A nanobody against a four-carbon acid sugar kinase domain

The target was the four-carbon acid sugar kinase N-terminal domain-containing protein of Pseudotabrizicola alkalilacus, and the starting binder was a 113-residue nanobody. All structures and outcomes here were computed, and none was confirmed by experiment.

Target sequence: MPKWSVILIAIDDFGGITDVIEDLLQLRRAQPGLPVILLSSEVQGDDFSSVRKHVCDATLRLPVSLPRLNLALCESLVNNLEWVDFSEKFQSRSAVFPKGYRFNGFTQHEV

Starting nanobody: EVQLVESGGGVVQPGGSLRLSCVASRIDLRYYAVAWYRQTPGNQRDWLATIIPGDETFYADSVKGRFTVSRDNAKNTVYLQMNSLRPEDTALYYCRDSFYDYWGQGTLVTVSS

In silico complex, binder last:
Amino acid sequence: MPKWSVILIAIDDFGGITDVIEDLLQLRRAQPGLPVILLSSEVQGDDFSSVRKHVCDATLRLPVSLPRLNLALCESLVNNLEWVDFSEKFQSRSAVFPKGYRFNGFTQHEV
Amino acid sequence: EVQLVESGGGVVQPGGSLRLSCVASRIDLRYYAVAWYRQTPGNQRDWLATIIPGDETFYADSVKGRFTVSRDNAKNTVYLQMNSLRPEDTALYYCRDSFYDYWGQGTLVTVSS
């Protein structure tokens, strides 16, 4: 049975987005089908739009509630489809990077 | 083949300004993230700034408030405006296309009195 995964990254522990932005861009290129949710207490609010699709599929302001987390999981799946479509249209070489690329300090969840 | 070419480096006094350019061929930079890095001899390349499609920008703490990354889509060019330059900003500056992971050749910035 195929398993669906999502990555939750608490970016405050890394000094905020600036310390992870280049790694996030690399991850999005290497594994476009892996949804990414950022968690931060330093953002003004949740962002469930696809505007930042090169970086992530959703952003949640910490602390989170279970309803907001469930919403983020659902919206990130939808947004990731847009990112995958974009990546396929503009990535003639997307399969070059190693499968399963990861960086330290994030949690992968199966859904 | 995709190429990125940096230009605009030179010698400037402390407190001065320079604008670096990163011109791409064979890709349309509107659709890709572009980052600036710098390197001094014997050290790793340090990330400075990134601009993503939609023009959101991200900066390293060491340059925040002094450097600005921007994009001119008509010229297929990304810029790094560097203000209030310091001697420790002396380095070889590179742009990078994060989608294809290409690097330019670098442009030298020297800040000295």

With each chain numbered sequentially, the nanobody's framework residues Y37 and W47, along with T50, hydrogen-bonded to E22 on a target helix. CDR2 laid F58 against target I17 and I21, while I52, P53 and E56 met the target loop carrying R52, H54 and V55. CDR1 and CDR3 reached another helix, around target F86 and F90. Each mutant was compared with the parent, the best design so far, and its replacements were kept only if it became the new parent.

The first mutant combined Y32→V in CDR1 with Y102→W in CDR3. Y32 had grazed target F90, and Y102 had no lasting contact. Predicted engagement was comparable to the parent's, so neither was kept. The pose shifted and V32 packed on target F90, to no evident advantage, while W102 found no partner.

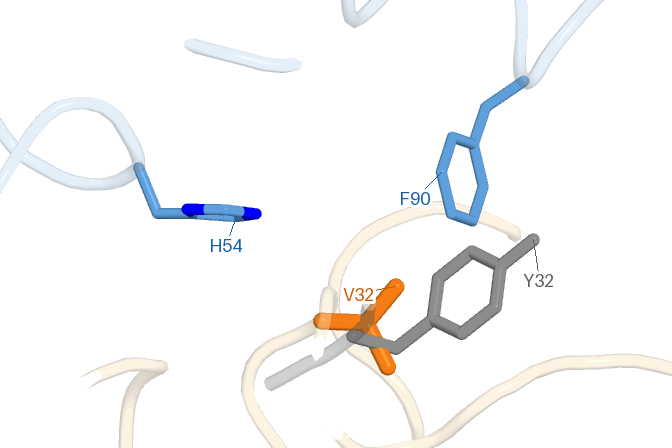
Y32→V beside target H54 and F90, with the old side chain gray, the new one orange and target residues blue. Dashes in these pictures mark polar contacts in a single prediction; a bond that most other predictions lack is treated as absent in the text.

Next came Y31→L and Y100→L. Y31 had packed on target F86 and F90, its backbone bonded to H54, while Y100 had hydrogen-bonded to the F90 backbone. In the model, this mutant appeared better at binding, and it became the parent. L31 preserved those contacts, L100 packed on target Q91, and binder F99 gained target S87. The smaller side chains may have let the loops settle against this helix.

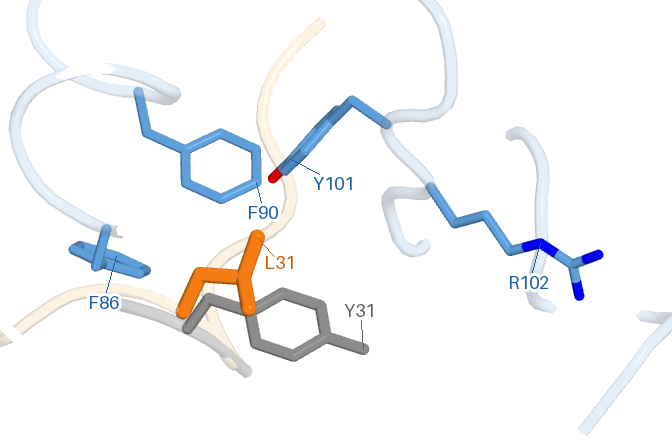
Y31→L near target F86 and F90, with the old binder laid onto the new pose.

R26→I, F99→I and D101→E followed. R26 had only brushed the target, D101 had rested on target R29, and F99 had spanned target R29, W83, F86, S87, F90 and Q91. The modelled mutant was seemingly a far weaker binder. I99 retained only the aromatic partners, I26 and E101 contributed little contact, and binder R96 lost a salt bridge to target E22. Isoleucine probably covered this broad patch less well than a ring.

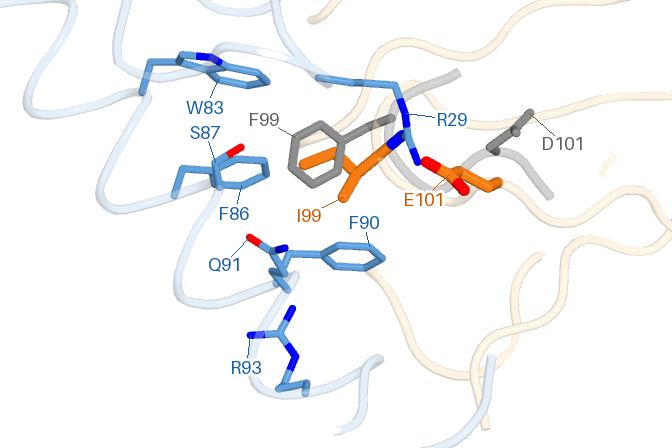
F99→I and D101→E near target R29, W83, F86 and F90.

Another mutant carried I27→F, A35→T and F58→M. I27 and A35 had been marginal contacts, whereas F58 had covered target I17 and I21. Predicted binding went down sharply. The model could not place this binder reliably, leaving no contacts to explain the loss.

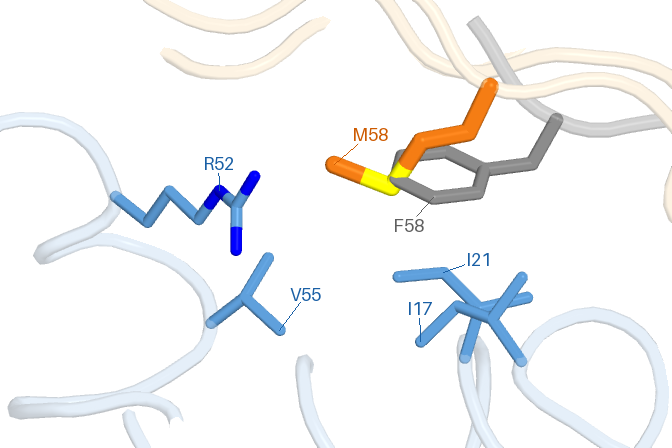
F58→M with target I17, I21, R52 and V55.

T57→K altered a CDR2 residue with no steady partner, while L100→Y changed the leucine lying on target Q91. With these introduced, predicted binding declined. K57 remained free, Y100 only skimmed target R29 and A95, and binder F99 lost target F86 and S87. The bulkier tyrosine may have unsettled its neighbour.

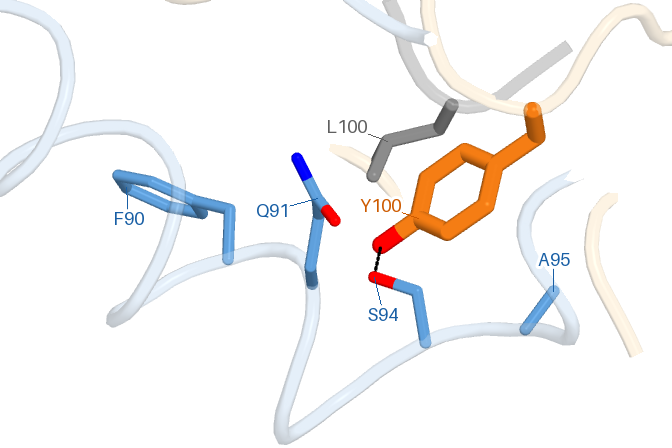
L100→Y near target F90, Q91, S94 and A95.

R30→K was then paired with F58→L. R30 had scarcely reached target T107, and F58 still lay on target I17 and I21. The complex showed severely impaired predicted binding, and no dependable pose emerged. Since methionine had also accompanied a large loss, position 58 may need an aromatic ring, though neither replacement was tested alone.

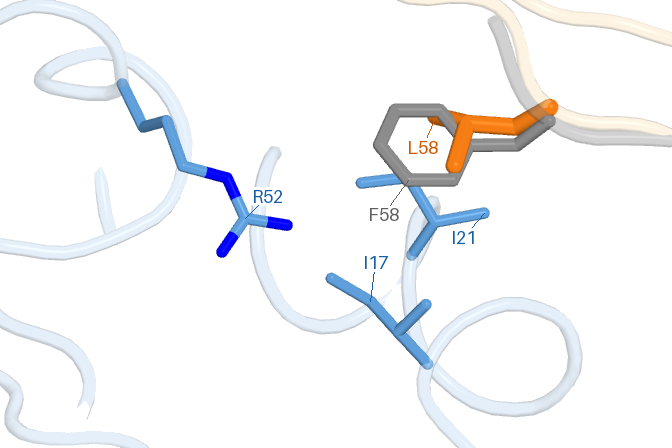
F58→L near target I17, I21 and R52, with the mutant laid onto the parent's pose.

D28→G in CDR1 came with S98→R in CDR3. D28 had lain against target F103, and S98 against target L25. Predicted engagement improved, making this the parent. G28 made no steady contact, but R98 kept target L25 and added a salt bridge and a backbone hydrogen bond with E22. Binder W47 and T50 lost their hydrogen bonds to that glutamate, so a charged partner plausibly served it better than those neutral ones.

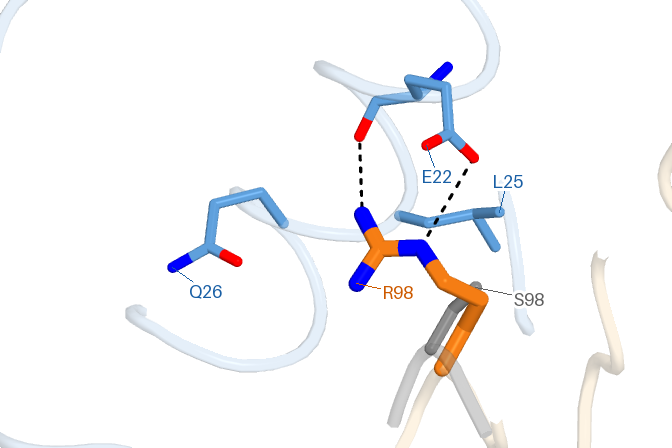
S98→R with target E22, L25 and Q26.

The next replacements were L31→F and F99→N. L31 had touched target H54 and F90, and F99 had covered the helix from target W83 to Q91. This mutant appeared much worse at binding in the model. F31 kept only the backbone bond to target H54. N99 bonded through its backbone to target R29 and packed on Q91, but left the aromatic patch, which a small polar amide probably suited poorly.

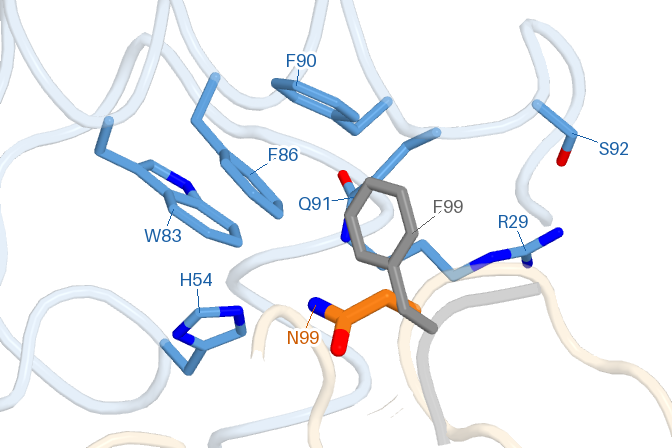
F99→N among target R29, W83, F86, F90 and Q91.

L31→V, F58→W and Y59→S were tried together. L31 had met target H54 and F90, F58 had covered I17 and I21, and Y59 had grazed T18. The modelled mutant was seemingly a stronger binder and became the parent. W58 held both isoleucines, perhaps helped by its broader ring, while S59 stayed peripheral and V31 lost steady contact. In the shifted pose, binder Y32 and I52 reached target H54, and R98 hydrogen-bonded to target Q26. No single replacement could be credited.

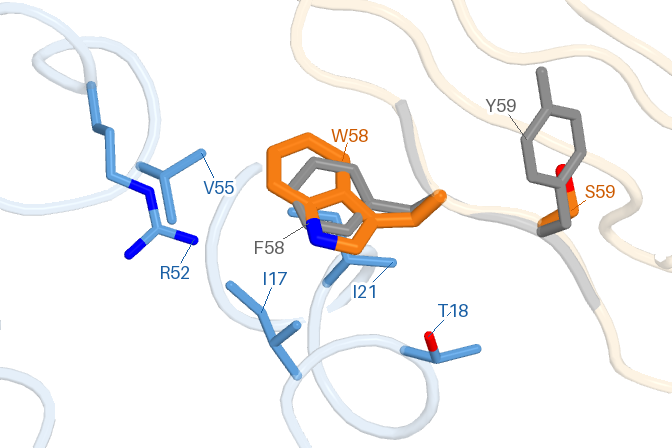
F58→W and Y59→S near target I17, T18 and I21, with the old binder laid onto the new pose.

Y32→N and E56→T changed a ring packed on target H54 and F86 and a glutamate salt-bridged to target R52. Predicted binding fell steeply. Both new side chains barely reached those partners. Losing the packing, the charge pair or both probably outweighed the contacts gained elsewhere.

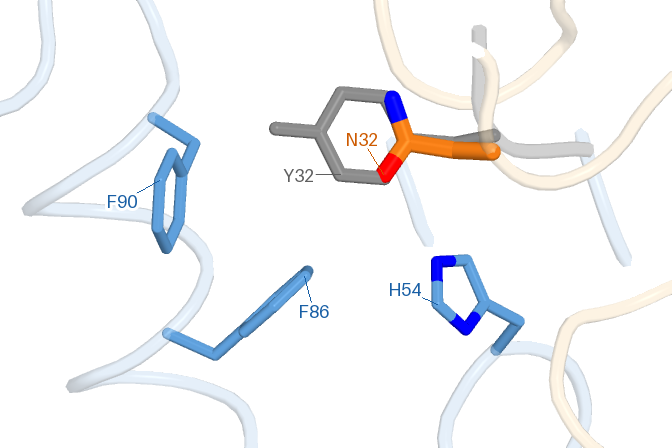
Y32→N with target H54, F86 and F90.

W58→F, S59→Y and R98→S restored starting residues. W58 had covered target I17 and I21, S59 had brushed T18, and R98 had engaged E22, L25 and Q26. With these introduced, predicted binding declined greatly. F58 and Y59 kept the same partners, but S98 offered target E22 only a hydrogen bond and missed Q26. The lost salt bridge was a likely contributor.

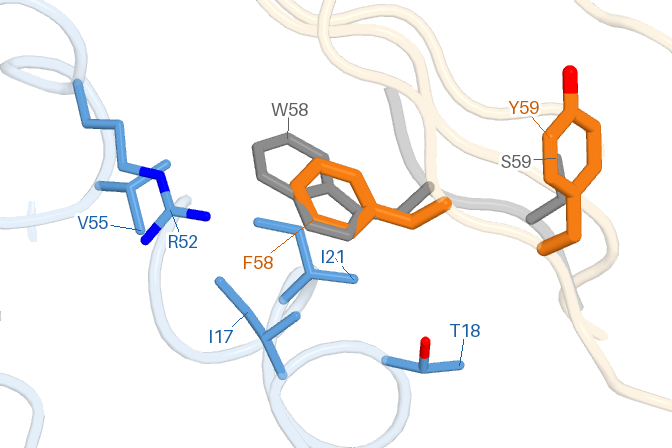
W58→F and S59→Y near target I17, T18 and I21.

R26→H changed a residue without steady contacts, and I52→T one packed on target H54 and V55. The complex showed greatly impaired predicted binding. Its placement was too uncertain to read, although a smaller, polar threonine might cover the target's valine poorly.

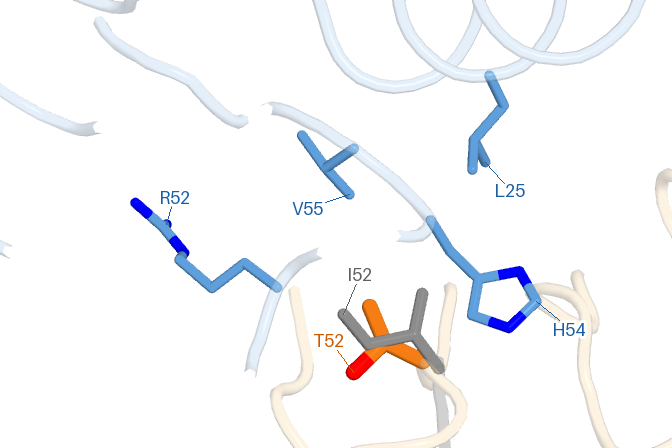
I52→T near target L25, R52, H54 and V55, with the mutant laid onto the parent's pose.

E56→Y, S59→N and D101→E came next. E56 had paired with target R52, S59 had skimmed T18, and D101 had leaned on R29. Predicted engagement was much reduced, with no trustworthy pose. Like the earlier threonine, tyrosine removed the negative charge facing the target's arginine, one possible cause.

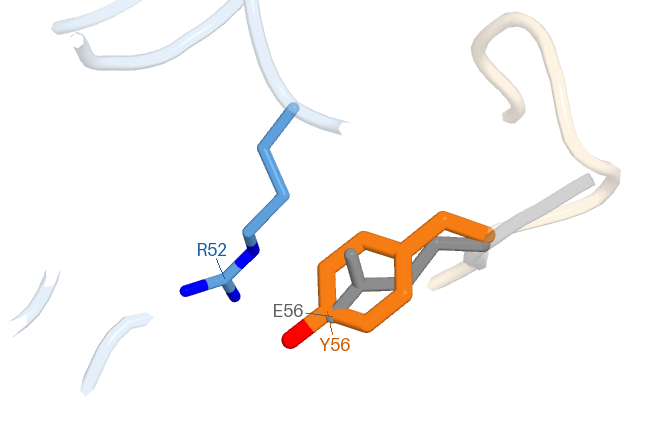
E56→Y beside target R52, with the mutant laid onto the parent's pose.

Y32→F, F99→S and Y102→F formed another mutant. Y32 had packed on target H54 and F86, and Y102 had grazed A95. F99 had contacted target H54, W83, F86, S87, F90 and Q91. In the model, the mutant appeared far worse at binding. F32 preserved its partners and F102 stayed marginal, but S99 retained only target F90, pointing again to the missing ring.

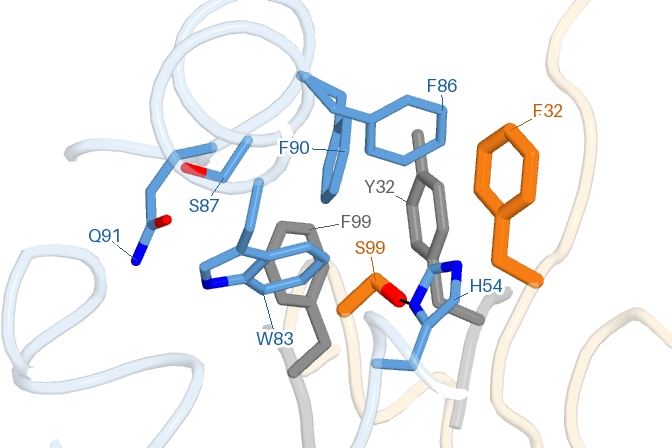
F99→S and Y32→F among target H54, W83, F86 and F90.

W58→F and R98→S returned, now with L100→Y. W58 had lain on target I17 and I21, R98 had held E22, L25 and Q26, and L100 had lightly touched R29, F90 and Q91. The modelled mutant was seemingly a much weaker binder. No reliable pose was available to explain this, but the result echoed the earlier reversions.

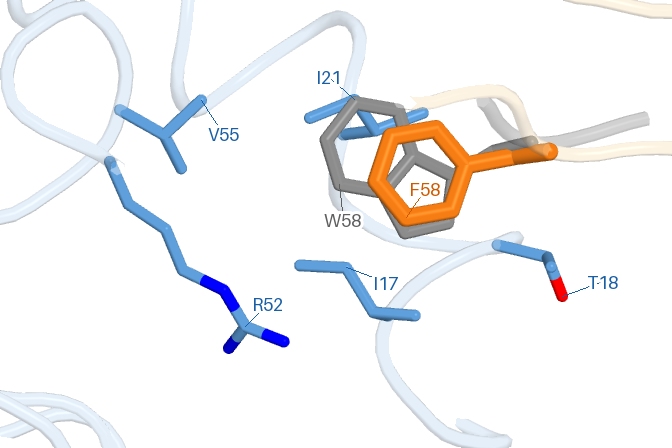
W58→F with target I17, T18 and I21.

R26→I, at a position with no stable contact, was combined with R98→G, which changed the arginine on target E22, L25 and Q26. Predicted binding dropped sharply. I26 stayed free and the pose moved, leaving G98 with only a backbone hydrogen bond to target R52. Without a side chain, this position presumably could no longer anchor the binder to that helix.

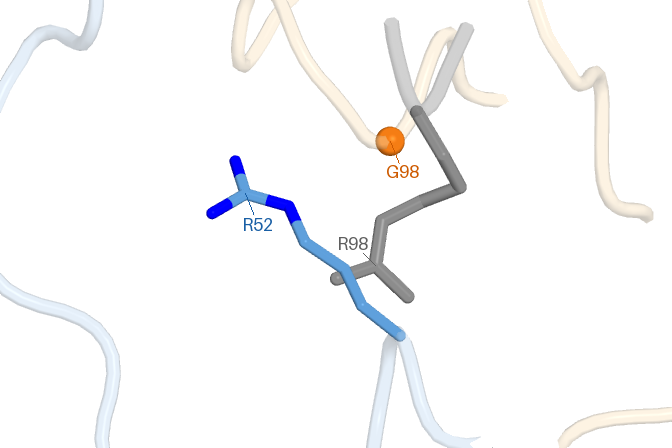
R98→G near target R52, with the old binder laid onto the new pose.

The best design was therefore the ninth mutant, which differed from the start by D28→G, Y31→V, F58→W, Y59→S, S98→R and Y100→L. It had a confidently modelled interface and far better predicted binding than the start.

Final nanobody: EVQLVESGGGVVQPGGSLRLSCVASRIGLRVYAVAWYRQTPGNQRDWLATIIPGDETWSADSVKGRFTVSRDNAKNTVYLQMNSLRPEDTALYYCRDRFLDYWGQGTLVTVSS

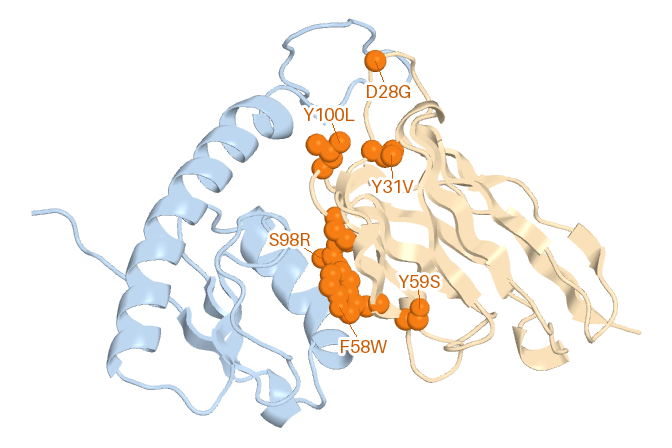
The whole final complex, with the target pale blue, the binder pale orange and the side chains changed from the start as orange spheres.

For this target, the predictions favor phenylalanine at binder position 99, spread across target W83, F86 and F90, and arginine at 98, pairing with target E22 and reaching L25 and Q26. They favor an aromatic at 58, tryptophan in the best design, over target I17 and I21, with framework Y37 and W47 retained around target E22. Binder Y32 and I52 suit the surface around target H54, and an acidic residue at 56 suits target R52. The predictions lean against shrinking 99 or 98, removing the charge at 56, using aliphatic side chains at 58, or restoring tyrosine at 100. Because replacements always came in groups, each of these preferences remains an inference.